Designing a minibinder against NADH-quinone oxidoreductase subunit F

The target is NADH-quinone oxidoreductase subunit F from Bacillota, possibly a single domain of it.

Target sequence: MIAIEVCVGSSCFLRGAEAVIRILQELVERHGVKAEVTLRGSFCMESCTQGVTIRIGPHLHRGVFPEQVPALFAREVLSELAGGGGEGGR

Starting binder: GPEEEKLRLIERLIRWAEFMIEMIEKQIEKRPEEDKPELLEMLKAAKELLKRLKELEKNLDAEEAIKEAKKFERKMKKKIERFFILN

Here is the predicted structure of the unmutated complex.
Amino acid sequence: MIAIEVCVGSSCFLRGAEAVIRILQELVERHGVKAEVTLRGSFCMESCTQGVTIRIGPHLHRGVFPEQVPALFAREVLSELAGGGGEGGR
Amino acid sequence: GPEEEKLRLIERLIRWAEFMIEMIEKQIEKRPEEDKPELLEMLKAAKELLKRLKELEKNLDAEEAIKEAKKFERKMKKKIERFFILN
Repeated sequence: MIAIEVCVGSSCFLRGAEAVIRILQELVERHGVKAEVTLRGSFCMESCTQGVTIRIGPHLHRGVFPEQVPALFAREVLSELAGGGGEGGR
Repeated sequence: GPEEEKLRLIERLIRWAEFMIEMIEKQIEKRPEEDKPELLEMLKAAKELLKRLKELEKNLDAEEAIKEAKKFERKMKKKIERFFILN
């Protein structure tokens, strides 16, 4: 289970959080990963002046614009769910 | 102009409050009875905010609208973190 947390505070909503959420919802649906991914809202009390703040698993991403979301989802969610077989070791 | 920017800002905050209401209502449908009193409290607060924002829109009082939105955020922060599922 991967948790994705999107800031839905008034400031982030004005900067495009609704679009970010819609794209994430669509990606979860299209990749059939509803059982593996939970989308949650939060109020981040500190906000950037640009973009939207999201957290994917343990990683915080500030300044995210809607057009960046598909690539971020592929890297942080789909790669992780594909398991340790496809990734280089540590 | 400045008046048009105030109107746009307040209208976007109204959309935000409507979004919050929609998401809380979806959670009320899904959650067990134990969670419903708290979710109903959240819904009541969100609906009161929406009503207040619509009144402030009539007076183009964007500064007060921002203050009301931030007050709601502080009051609801922990409840949103517990209950606000988006999928």

All structures and binding effects here are predictions from modelled interfaces, not measurements.

Round 1 makes R12E and W16Y in the binder's first helix, which together weaken predicted binding. Trp16 lies against the target's Gly9, Ser10, Phe13 and Phe43 and hydrogen-bonds to the Val8 backbone. The smaller tyrosine loses that bond and the Phe43 contact, while Glu12 loses arginine's bond to the target's Leu14 backbone. Either loss could matter, and the starting design remains the baseline.

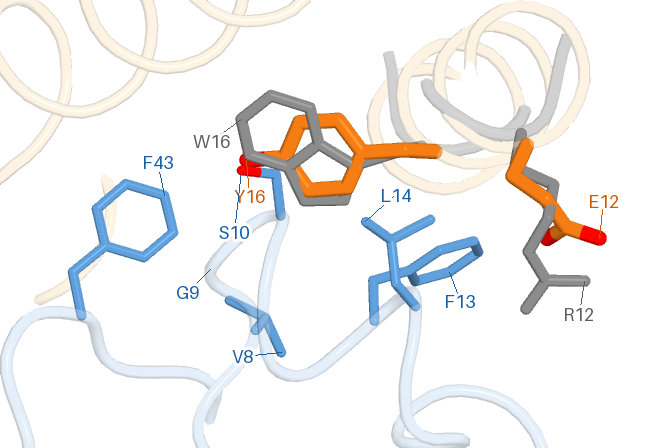
W16Y and R12E near target Val8, Phe13, Leu14 and Phe43, with old side chains gray, new ones orange and target residues blue. Dashes in these pictures mark polar contacts in a single prediction; the discussion ignores those that don't recur across predictions.

In round 2, M76N, I80V and E81R in the third helix enhance the computed affinity. Arg81 forms a salt bridge with the target's Glu5, Val80 preserves the packing on target Ser42 and Phe43, and position 76 stays peripheral. Pairing opposite charges is a plausible gain, though its share cannot be separated out. All three changes enter the baseline.

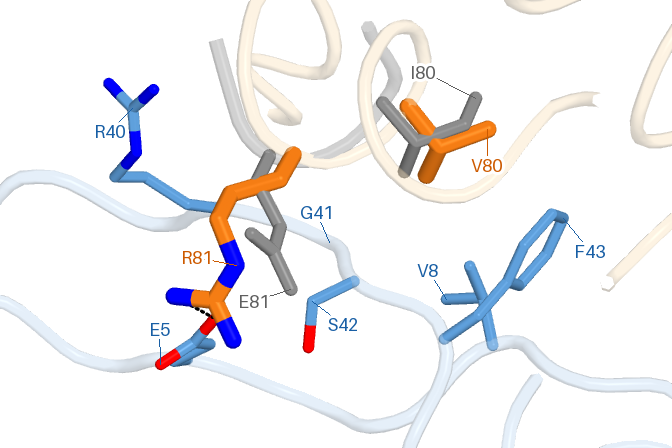
E81R and I80V beside target Glu5, Arg40, Ser42 and Phe43.

Round 3 combines W16Y, K77S and R81I, and the modelled grip is looser. Tyr16 again misses the target's Val8 and Phe43. Ser77 is too short to reproduce lysine's packing on target Phe43 and Met45, and uncharged Ile81 cannot pair with Glu5. None is kept.

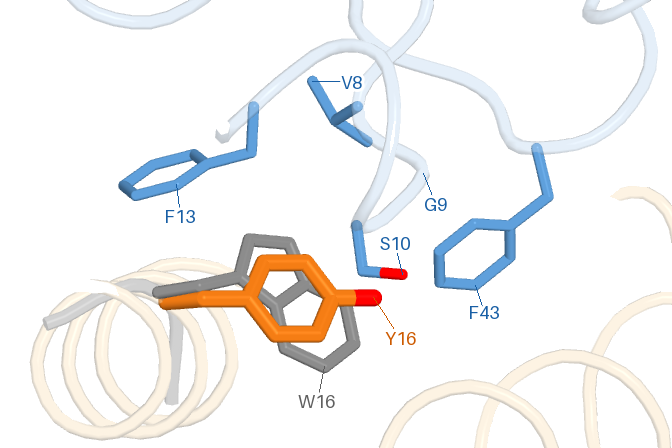
W16Y among target Val8, Gly9, Ser10, Phe13 and Phe43.

Round 4 brings F19W and F84L, and the binder is predicted to stick more tightly. In the first helix, Trp19 keeps phenylalanine's contacts with target Val8 and Phe13 and extends to Glu18 and Ile21, so the broader ring probably covers this largely nonpolar patch better. In the binder's tail, Leu84 sheds some packing but retains the backbone hydrogen bond with target Gly41. Both are carried forward.

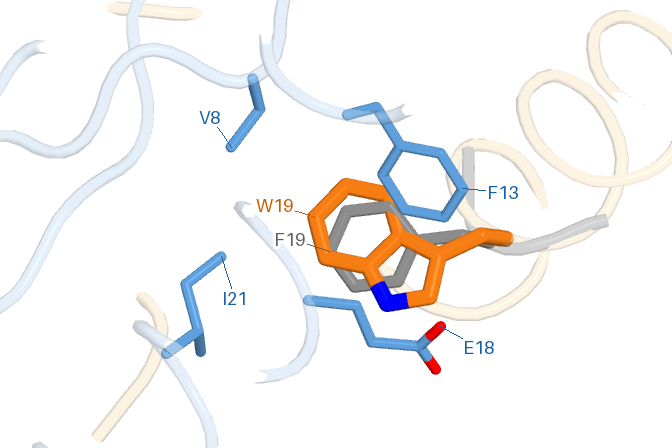
F19W against target Val8, Phe13, Glu18 and Ile21.

In round 5, R81E and I85V leave predicted binding about the same. Glu81 gives up the salt bridge with target Glu5 but keeps its backbone bond to Arg40, while Val85 largely withdraws from Arg40. The salt bridge may therefore be dispensable, unless the valine compensates. The baseline stands.

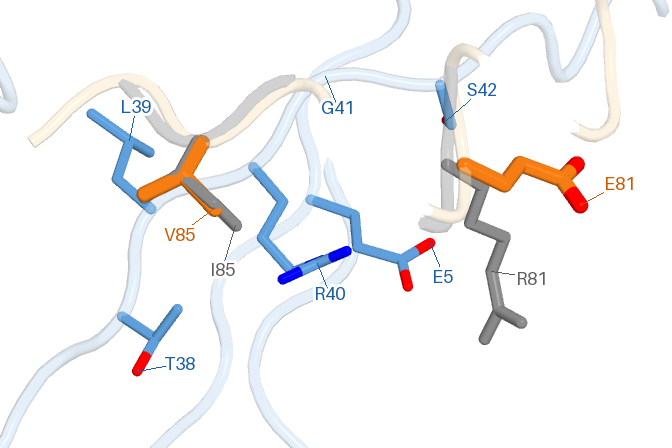
R81E and I85V near target Glu5, Leu39, Arg40 and Ser42.

Round 6 pairs K70N with V80W, reducing the computed affinity. Asn70, in the third helix, lacks lysine's reach and loses the hydrogen bond to target Ser11. Trp80 still meets target Phe43 but leaves Ser42, suggesting that extra bulk fits poorly here. Both are dropped.

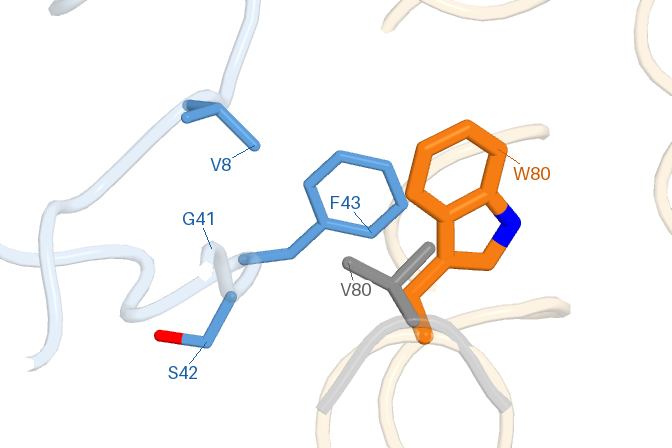
V80W beside target Ser42 and Phe43.

With A69R and K77R in round 7, the predicted grip loosens. Arg69 gains a hydrogen bond to target Ser10, but its neighbor Lys70 loses the one to Ser11, and Arg77 no longer reaches the target's Met45. The new bond apparently does not repay the disturbance around it, and the baseline holds.

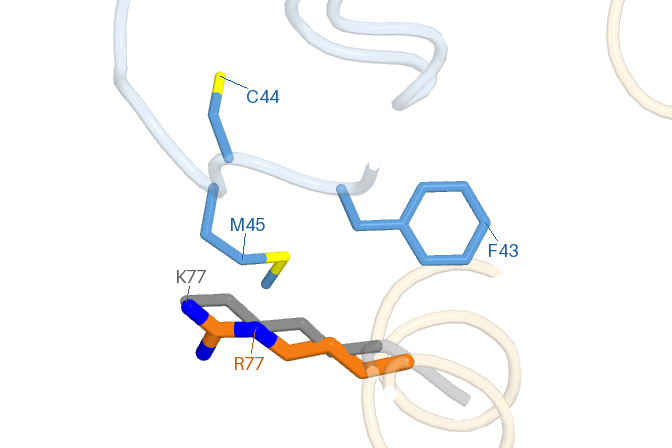
K77R near target Phe43, Cys44 and Met45.

Round 8 introduces W16F and R81Q, and the binder is expected to stick less tightly. Phe16 preserves much of the aromatic packing, but without a ring NH it cannot bond to the target's Val8 backbone, and it loses Gly9 too. Gln81 trades the salt bridge with target Glu5 for a hydrogen bond. Given round 5, position 16 is the likelier cause. Neither change stays.

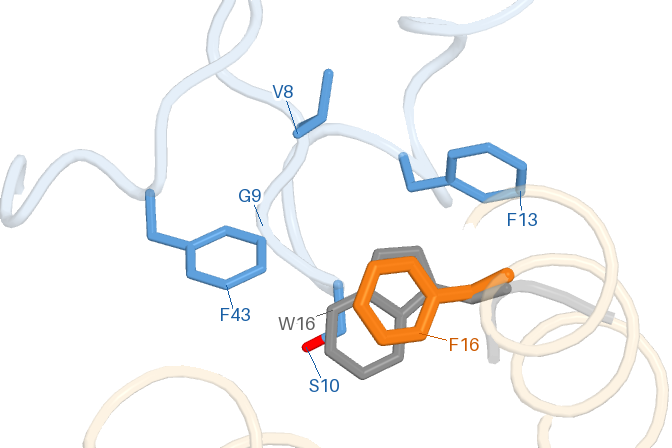
W16F among target Val8, Gly9, Ser10, Phe13 and Phe43.

In round 9, R82I and L86Q weaken modelled binding. Position 82 has little contact either way, but the binder's Leu86 nestles against target Ile21, Leu39 and Arg40, with its backbone bonded to Leu39 and Gln25. Polar glutamine loses this seat, and nearby tail bonds to target Gly41 and Val37 also disappear. Leucine seems to anchor the tail, and the pair is discarded.

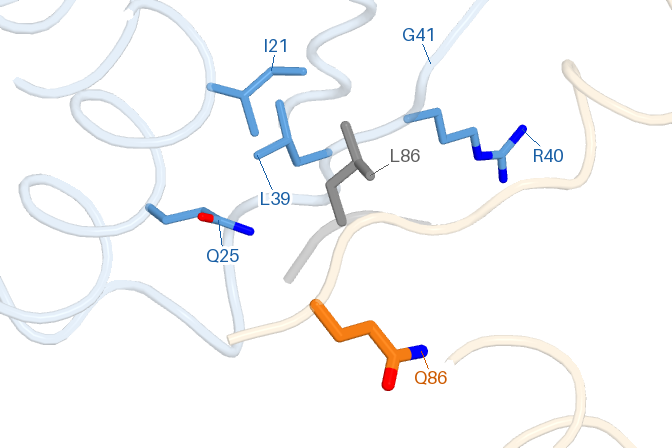
L86Q near target Ile21, Gln25, Leu39 and Arg40.

Round 10 tests R12G with I85V, and the computed affinity rises. Gly12 gives up arginine's hydrogen bond and packing with target Leu14, and Val85 only grazes target Leu39 and Arg40. The contacts do not explain this gain. Both changes join the baseline.

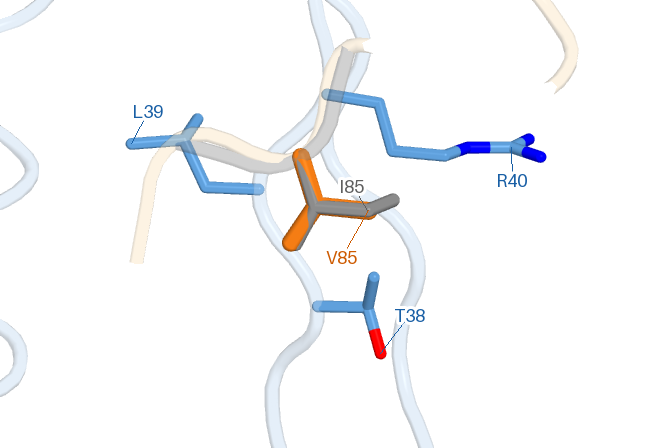
I85V beside target Thr38, Leu39 and Arg40.

Round 11 makes W16S and N76L, giving a looser predicted grip. Of all the target residues that tryptophan reaches, little Ser16 touches only Phe13. Position 76 remains at the fringe of target Phe43, so the missing ring is the probable cause. The baseline is unchanged.

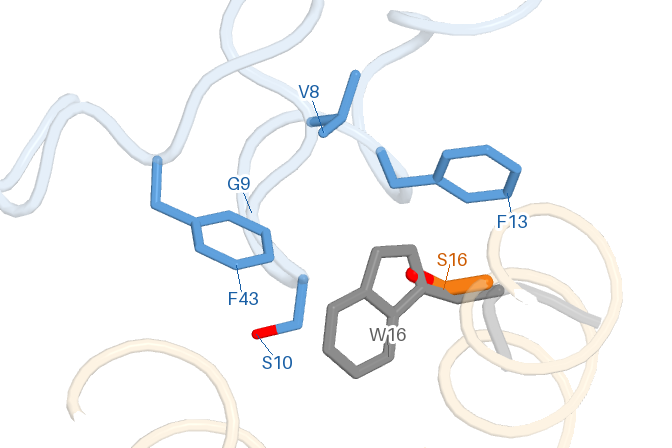
W16S with target Val8, Gly9, Ser10, Phe13 and Phe43.

In round 12, G12H and L86D are predicted to make the binder stick far less tightly. His12 regains packing on target Leu14, but Asp86 loses leucine's packing and backbone bonds, and the binder's Asn87 loses its bond to target Leu39. A charged group is costly to bury, which likely makes aspartate a poor match for the greasy surface at Ile21 and Leu39. Neither is retained.

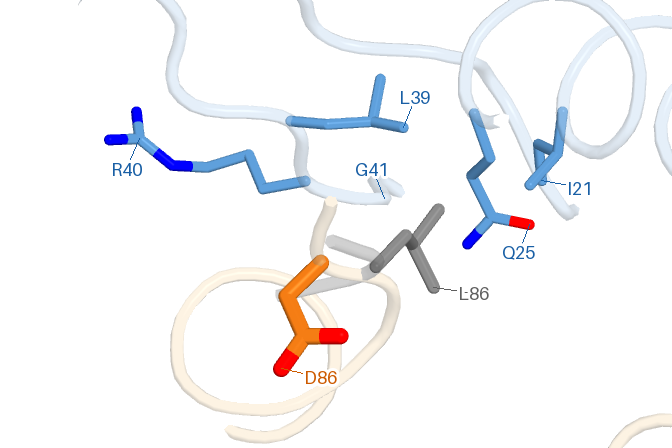
L86D near target Ile21, Gln25, Leu39 and Arg40.

Round 13 combines W16V, L84T and V85F, which greatly weaken predicted binding. Val16 loses the target's Val8, Gly9 and Phe43, and Thr84 loses the backbone bond with Gly41. Phe85 takes over the site at target Ile21 and Leu39, while the binder's Leu86 moves toward Gln25 and Val28. The tail appears to slip by one residue, so phenylalanine's new contacts mostly replace existing ones. All three are set aside.

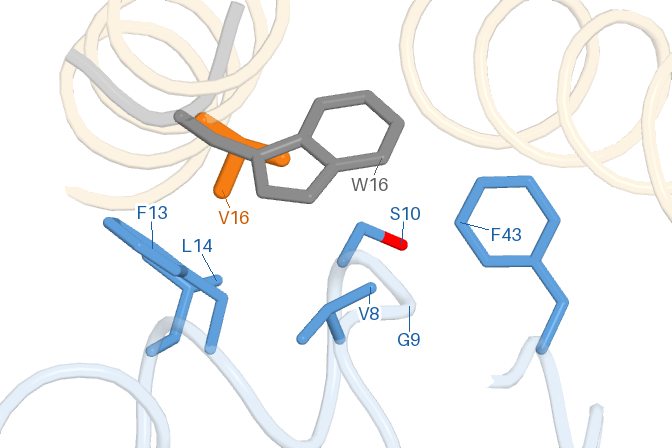
W16V among target Val8, Ser10, Phe13, Leu14 and Phe43.

In round 14, W16Y, W19F and K77A sharply reduce the computed affinity. Tyr16 again loses the target's Phe43 and the bond to Val8, and Phe19 also lets go of Val8. Lys77 makes only glancing contact in this baseline, so shrinking both tryptophans at once is the likelier explanation. The baseline stays.

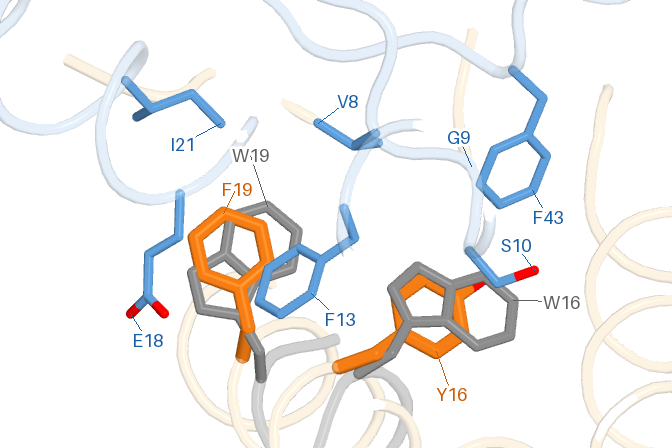
W16Y and W19F around target Val8, Phe13, Ile21 and Phe43.

Round 15 pairs W19D with K70H, and the modelled grip is looser. Asp19 keeps only Phe13 of tryptophan's target partners and puts a negative charge near the target's Glu18, where repulsion is expected. His70 fails to keep the bond to target Ser11. Both are left behind.

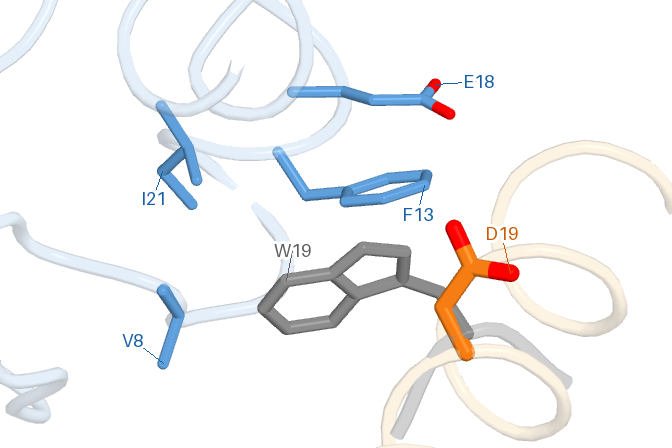
W19D near target Val8, Phe13, Glu18 and Ile21.

With R15M and R81K in round 16, the binder is predicted to stick about as before. Lys81 maintains the salt bridge with target Glu5 and has a backbone bond to Arg40. Met15, in the first helix, gives up a salt bridge with target Glu18, which suggests that this pairing contributes little. The baseline is kept.

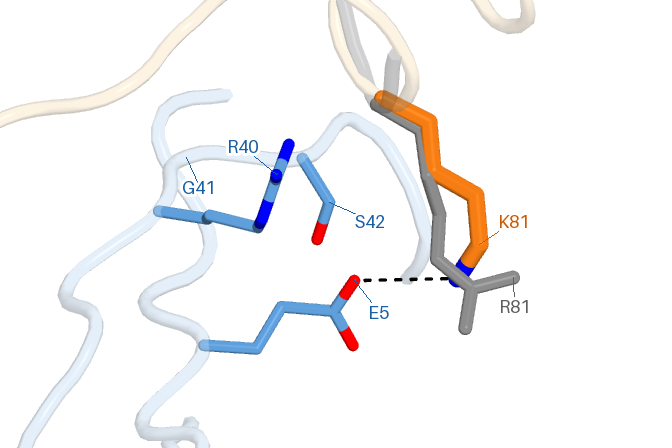
R81K beside target Glu5, Arg40, Gly41 and Ser42.

In round 17, K70R and E73D weaken predicted binding. Arg70 keeps the positive charge but not the bond to target Ser11. The shorter Asp73 still hydrogen-bonds to target Ser10 but loses its packing on Gly9. Side-chain shape and length seem to matter here beyond charge, and neither change is adopted.

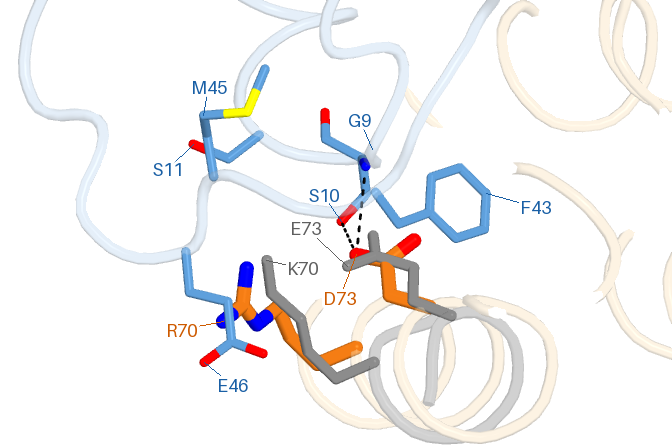
E73D and K70R near target Gly9, Ser10, Ser11 and Phe43.

The best design is the baseline from round 10, carrying R12G, F19W, M76N, I80V, E81R, F84L and I85V. It is predicted to bind far better than the starting design, with a confidently modelled interface.

Final binder: GPEEEKLRLIEGLIRWAEWMIEMIEKQIEKRPEEDKPELLEMLKAAKELLKRLKELEKNLDAEEAIKEAKKFERKNKKKVRRFLVLN

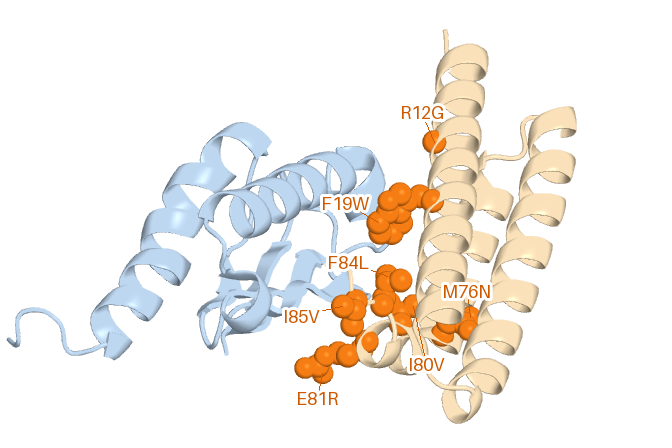
The final complex, with the target pale blue, the binder pale orange and side chains that differ from the start as orange spheres.

Since every round changes several residues, preferences at single positions remain inferences. The predictions favor tryptophan at binder position 16, bonding to the target's Val8 backbone while packing on Phe13 and Phe43, and another at 19, spanning Val8, Phe13, Glu18 and Ile21. In the third helix they favor Lys70 for target Ser11, Glu73 for Gly9 and Ser10, and a compact nonpolar residue at 80 for Ser42 and Phe43. A positive residue at 81 suits target Glu5 but appears optional, and position 12 needs no side chain.

In the tail, the predictions favor Leu86 against target Ile21 and Leu39, with backbone bonds from binder positions 84 and 86 to the target strand at Gly41 and Leu39. They argue against smaller residues at 16, negative charge at 19, polar or charged residues at 86, and bulky rings at 80 or 85.